Fitting a minibinder to a Flavobacterium DUF11 protein

A binding site that mixes aromatic rings with charged and polar groups poses a chemical problem: a binder must cover the rings without stripping water from polar atoms it cannot pair. Our target, a DUF11 domain-containing protein from Flavobacterium, presents such a site to a 72-residue minibinder. All structures and binding outcomes here come from computation, not experiment.

Target sequence: MITGVSFAQSGSCNATLIVENNGNVRSTPVDGTYYSLILTNNGASTDTFLLSAKNSNSSCANTDGSPTGTNVSLTTNFINSEKSPISEMTLSPGQSVNFYLHITVPTGTPADKWSCNRIMATSKNCTNYSTDTVLHTYVINPVND

Starting binder: LPSRRYRYFRVTASNAEEAAEKAAELLREKVGAEVSIRRRPGAVILKVRRDGRTSYLAIPDGASEFSFRVEV

Backbone model:
């Protein structure tokens, strides 16, 4: 019965979502950029995580000092290391997976502005469990440089 | 997907201008890049030129720490 405690904790979800090397702040030209993400299942059971990205409203909580003014909305697409679009990932206990968020700049987006995106991985196993990270992307205007 | 290798750097500073100065010094000394610094609303921008390529770093106002990477 030594292992019975581990199986009895099936509702104990634990995951982390990070940007590789704490690269949560990037700039992008109009042709876009990539964020390298790592999702880790620290839980005891295989779990499937739904991926989502949301532009924050006009105010984004900014512990990194980025502006809270008017943010622009950028286009987001999750891809795996083979460049295939993904919307979820299934991870075994202790597994880490590297994947990417492709940020692109919609035509007509003003430059010299920040965007804020909340990136979430939501567990299918645990009700209302998710892990997240926040990204700040600056739209570069190369003409003024 | 980035297929290239990166070097990673981190600076701490009391404001974005100081962070930019420290980052520019590292880039010039450790990477051999040409760097110019420009203030924009809400950010200090580093224009980084190396090996015929131009890239940009954006340091948000109020940052006490700035992490960045350079393609090798």

Each mutant is built on, and compared with, the best design so far, called the baseline.

We begin with A58→E, in the binder's fourth strand, where alanine rests against target W114 and Y138. Carrying this change, the binder forms a predicted interaction far weaker than the baseline's. No reliable binding geometry emerges; plausibly, glutamate is too large and too costly to desolvate beside these rings.

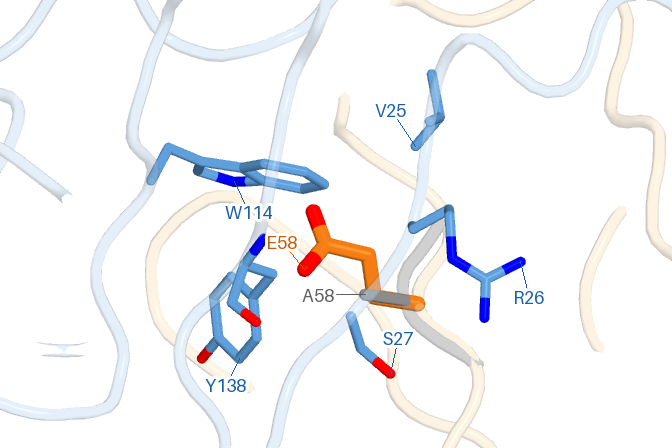
Binder A58→E, old side chain gray and new orange, with target S27, W114 and Y138 in blue. Only one of the repeated predictions is pictured each time, with dashes for its possible hydrogen bonds; the description keeps to bonds found in a majority of the models.

The next mutant combines R40→E, K47→A, L57→F and I59→L. Binder R40 forms a salt bridge with target D112, K47 hydrogen-bonds to the backbone of target D145, and L57 and I59 graze target S27 and W114, respectively. With these changes, the modelled binder appears to bind far less tightly. It cannot be placed with confidence. Repulsion between E40 and target D112 is one possible cause.

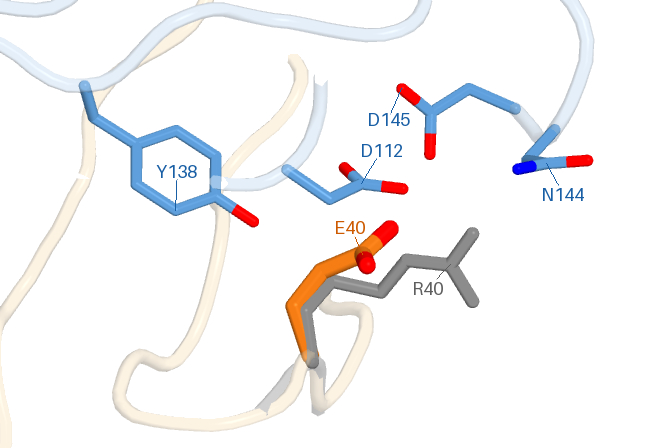
Binder R40→E with target D112, Y138 and D145.

S3→F alters a binder loop residue that has no consistent partner. Following this change, the target is expected to be bound better than by the baseline. The ring lies against target I79, S81, K83 and Y100, probably burying surface that serine cannot reach. This mutant becomes the baseline.

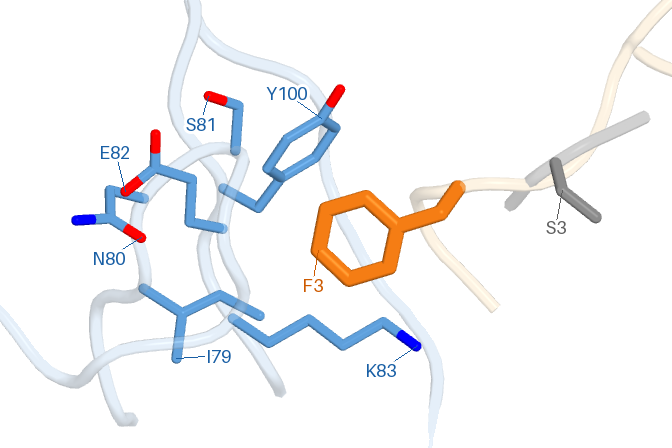
Binder S3→F with target I79, S81, K83 and Y100.

A58→L enlarges the binder side chain facing target W114 and Y138. In comparison to the baseline, the mutant shows a large loss of predicted affinity. Leucine keeps both rings and reaches target S27, but nearby contacts rearrange: binder G42 loses its backbone hydrogen bond to target W114, and binder P60 leaves that ring. The bulk seems to disturb the surrounding fit.

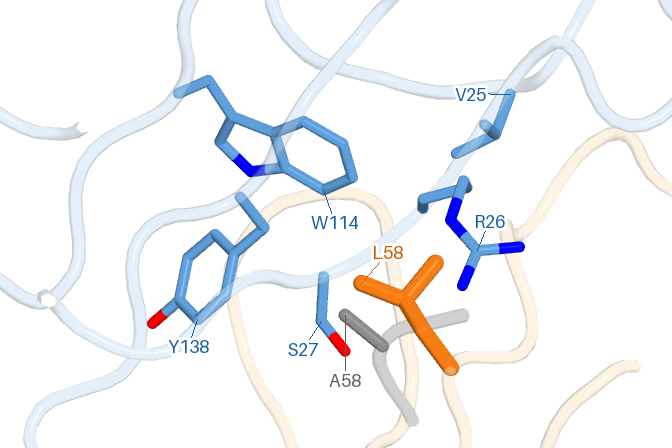
Binder A58→L with target S27, W114 and Y138.

Now consider A43→R with A63→V. Binder A43 also lies against target W114 and Y138, while A63 brushes target D64. The prediction for this pair: likely a far poorer binder than the baseline. The model settles on no dependable arrangement. Arginine may crowd the rings, although its effect cannot be separated from valine's.

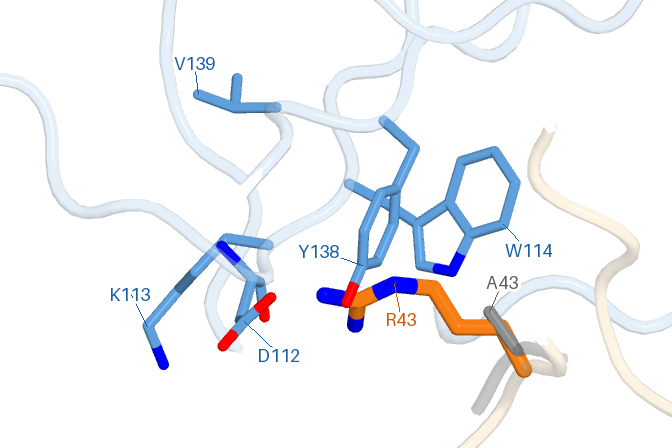
Binder A43→R with target D112, W114 and Y138.

L1→I, P2→V, R38→Q and A58→M come together. In order, the old residues touch target Y34, Y100, the N141 backbone, and the W114 and Y138 pair. Carrying these changes, the binder is predicted to interact much more weakly than the baseline does. Its placement is uncertain. Bulk at binder position 58 is a reasonable but unisolated suspect.

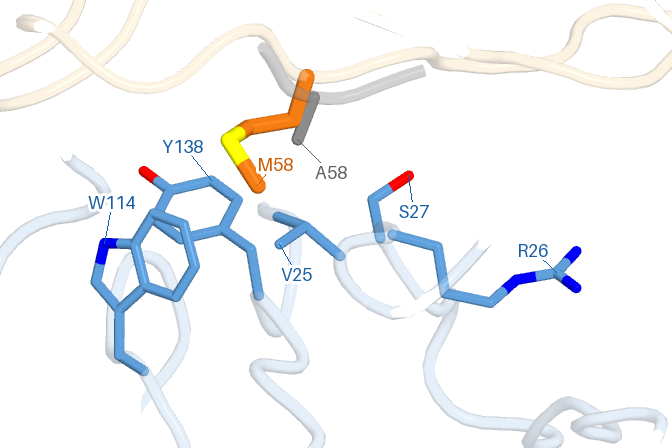
Binder A58→M with target S27, W114 and Y138.

L1→N and R40→K alter the binder's contact with target Y34 and its salt bridge to target D112. With both changes, the modelled binder appears to bind more tightly. N1 finds no lasting partner, while K40 keeps the bridge and also nestles against D112. Lysine may fit this acid better, though either change could be responsible. Both enter the baseline.

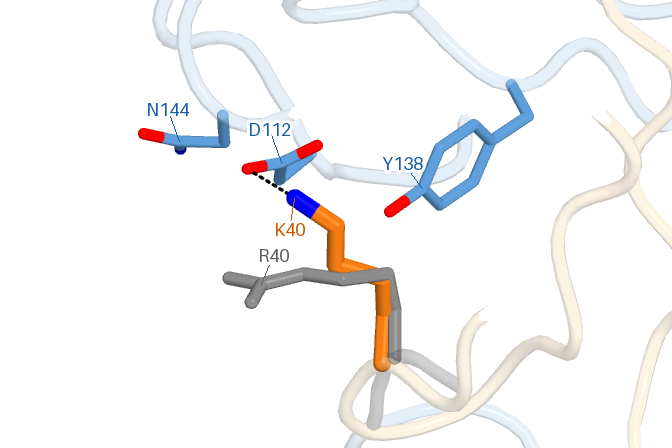
Binder R40→K with target D112, Y138 and N144.

Next come K40→F, Y56→L, L57→M and R69→G. Binder K40 pairs with target D112. Y56 covers target I140 and P142 and makes a backbone hydrogen bond to target S27, which L57 grazes. R69 lies against target R26 and hydrogen-bonds to the backbone of target Y34. Following these changes, the target is expected to be bound far worse than by the baseline. No convincing complex forms, perhaps because ionic and aromatic contacts are removed together.

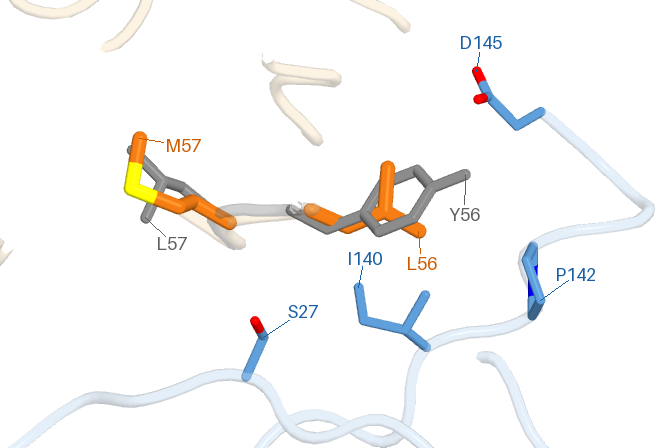
Binder Y56→L and L57→M with target S27, I140 and P142.

A58→R and F66→L replace the binder alanine against target W114 and Y138 and a phenylalanine skimming target V25. In comparison to the baseline, this mutant shows a steep drop in computed affinity. Its geometry is unresolved, but a long, charged side chain at position 58 probably fits as poorly as glutamate.

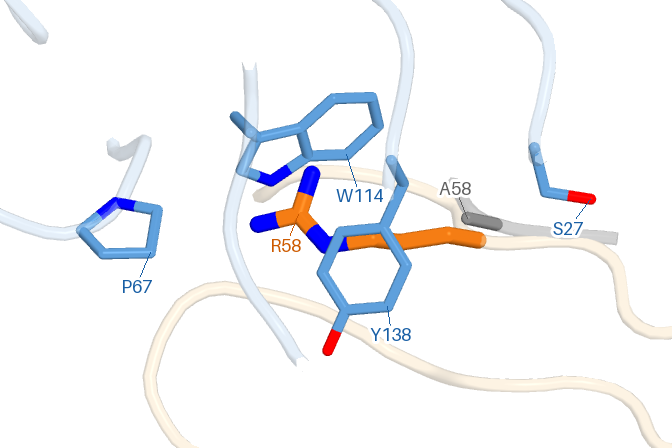
Binder A58→R with target S27, W114 and Y138.

A58→T puts a branched, hydroxyl-bearing residue where alanine meets target W114 and Y138. The computed verdict: likely a much poorer binder than the baseline. The binder shifts, and threonine leaves the rings to touch target R26 and hydrogen-bond with target S27. The bond from binder G42 to target W114 disappears. Even modest branching seems difficult to accommodate.

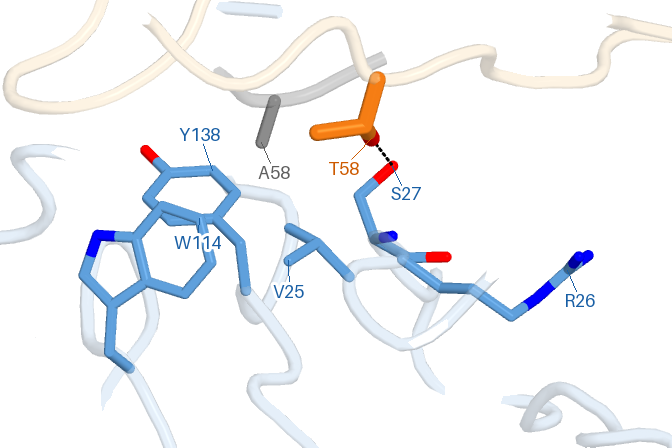
Binder A58→T with target R26, S27, W114 and Y138.

A43→S adds a hydroxyl to the other binder alanine on target W114 and Y138. Carrying it, the binder forms a far weaker predicted interaction than the baseline. Serine makes only glancing contact with the rings, and binder G42 again loses its hydrogen bond. Since size changes little, polarity is the likely difficulty.

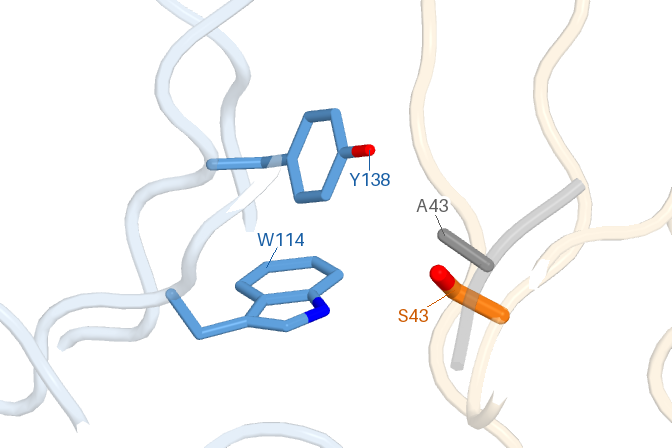
Binder A43→S with target W114 and Y138.

Another mutant joins R38→N, P41→L, I45→M and F66→L. In the baseline, R38 hydrogen-bonds to the backbone of target N144, P41 has no regular partner, I45 rests on target Y138, and F66 skims target V25. With these changes, the modelled binder appears to hold the target far less tightly. There is no trustworthy structure from which to assign a cause.

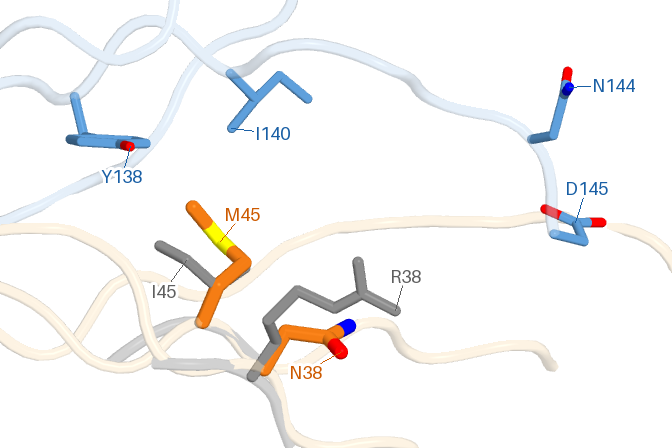
Binder I45→M and R38→N with target Y138, I140 and N144.

Take F3→M, R38→W, K47→M and A58→I together. Binder F3 covers target I79, K83 and Y100, R38 bonds to the target N144 backbone, K47 forms a salt bridge with target D145, and A58 meets target W114 and Y138. Following these changes, the target is predicted to be bound much worse than by the baseline. In a shifted complex, W38 lies along target P142, V143 and N144, and I58 adds target R26 and S27. Neither methionine holds a contact, and binder G42 loses its hydrogen bond. The new packing apparently cannot offset the losses.

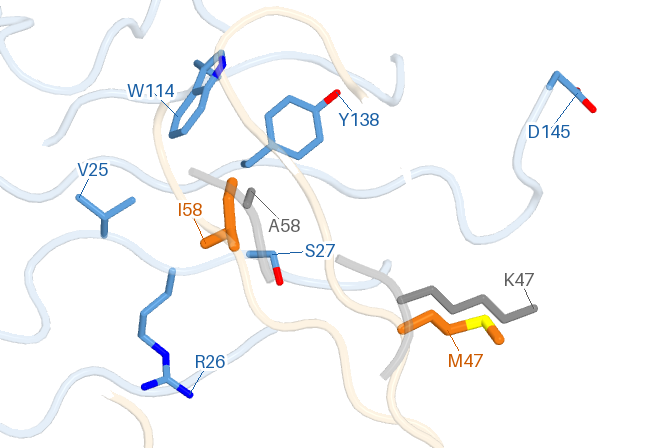
Binder A58→I and K47→M with target W114, Y138 and D145.

K40→Y and S67→L replace the binder lysine paired with target D112 and a serine lightly touching target N21, N22 and V25. In comparison to the baseline, the mutant shows a large loss of expected affinity. No reliable placement is found. The missing charge may matter, but position 40 has not been changed alone.

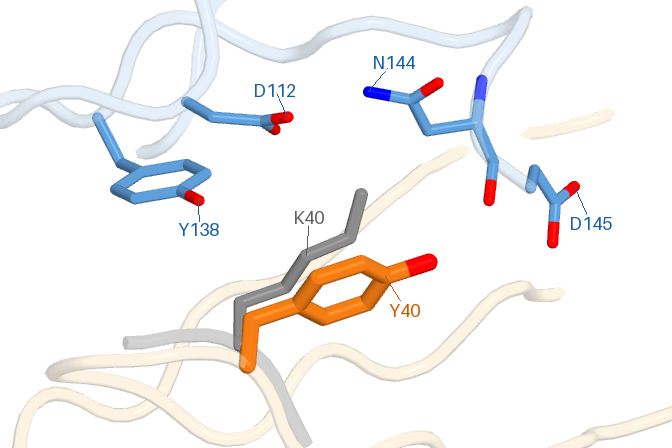
Binder K40→Y with target D112, Y138 and D145.

Now combine R4→G, S14→K, I45→L and S67→Y. Binder R4 and S14 lack stable target contacts, I45 rests on target Y138, and S67 brushes target N21, N22 and V25. The prediction for this set: likely a better binder than the baseline. L45 touches both Y138 and target D145, Y67 settles against target N22, and G4 and K14 remain unengaged. Binder K40 gains a salt bridge to D145, K47 bonds to that residue's backbone, and N1 reaches target Y100. Closer engagement of D145 may help, though no single change can be credited. All four enter the baseline.

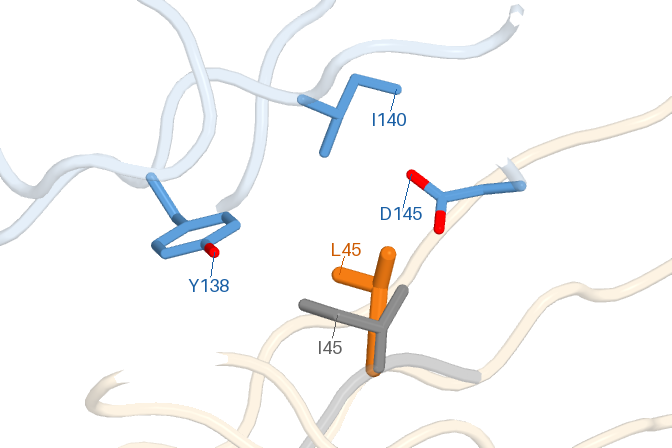
Binder I45→L with target Y138, I140 and D145.

A58→S and Y67→R alter the binder's alanine on target W114 and Y138 and its tyrosine on target N22. Carrying both, the binder forms a weaker predicted interaction than the baseline. R67 still touches N22, and S58 keeps the rings while hydrogen-bonding to target S27. However, binder Y56 loses its own bond to S27, and L45 leaves Y138. Serine's small size may explain why this loss is milder than the others involving position 58.

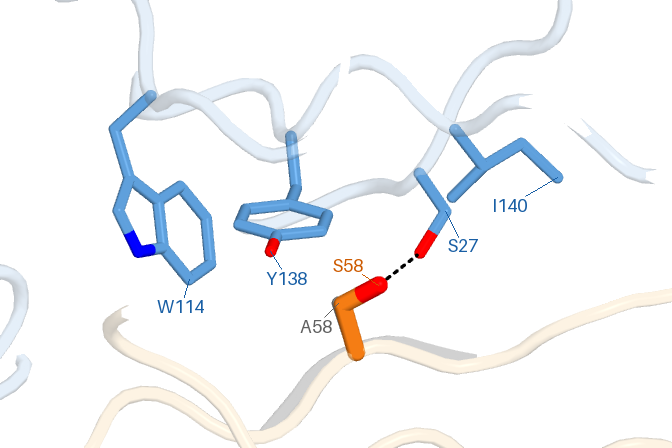
Binder A58→S with target S27, W114 and Y138.

F3→L exchanges the binder ring lying against target Y34, I79, K83 and Y100 for an aliphatic group. With this change, the modelled binder appears to bind about as tightly as the baseline. Leucine covers target Y34, S36 and Y100, suggesting that this patch does not require an aromatic partner. The baseline keeps F3.

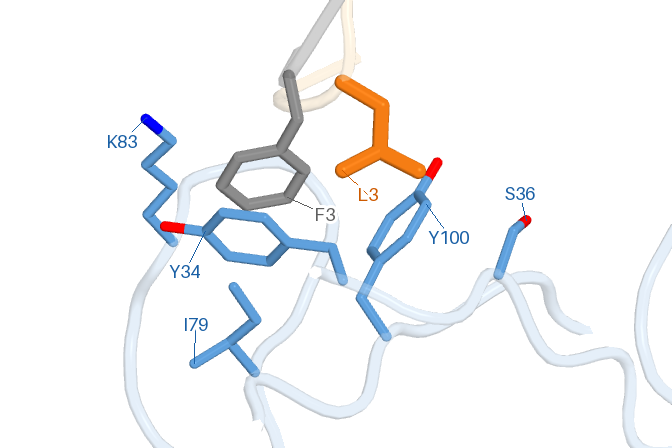
Binder F3→L with target Y34, S36, I79, K83 and Y100.

G62→S accompanies R69→Y. Binder G62 grazes target D64 and G65, while R69 sits against the similarly charged target R26 and bonds to the target Y34 backbone. Following these changes, the target is expected to be bound worse than by the baseline. S62 hydrogen-bonds to the D64 backbone and Y69 to R26, but the bond to Y34 is gone. Losing that bond, or glycine's flexibility, may outweigh the relief of charge repulsion.

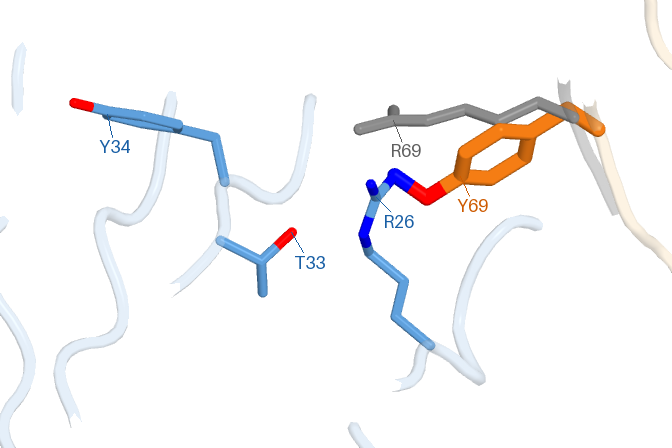
Binder R69→Y with target R26, T33 and Y34.

The best design overall carries L1→N, S3→F, R4→G, S14→K, R40→K, I45→L and S67→Y. It is predicted to bind far better than the starting binder, through a confidently modelled interface.

Final binder: NPFGRYRYFRVTAKNAEEAAEKAAELLREKVGAEVSIRRKPGAVLLKVRRDGRTSYLAIPDGASEFYFRVEV

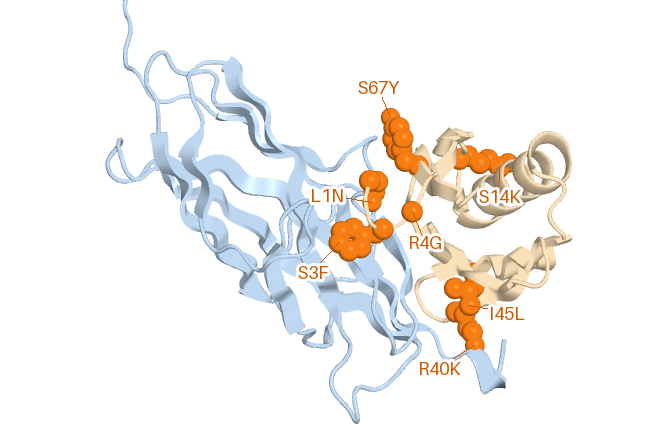
The final complex, target pale blue and binder pale orange, with side chains that differ from the start as orange spheres.

Above all, the predictions favor small, nonpolar side chains against target W114 and Y138. Binder A43 and A58 supply them, flanked by P60 and the backbone hydrogen bond from G42. Binder position 3 favors phenylalanine or leucine against the patch around target Y100.

Other preferences are less certain because they rest on combined changes. The favored binder offers positive side chains at 38, 40 and 47 toward target D112 and D145, leucine at 45 against target Y138, and tyrosine at 56 over target I140 and P142. It also has tyrosine at 67 beside target N22 and arginine at 69 reaching the target Y34 backbone. The predictions argue against removing the positive charge at binder position 40 and, most clearly, against polarity at 43 or anything larger than alanine at 58.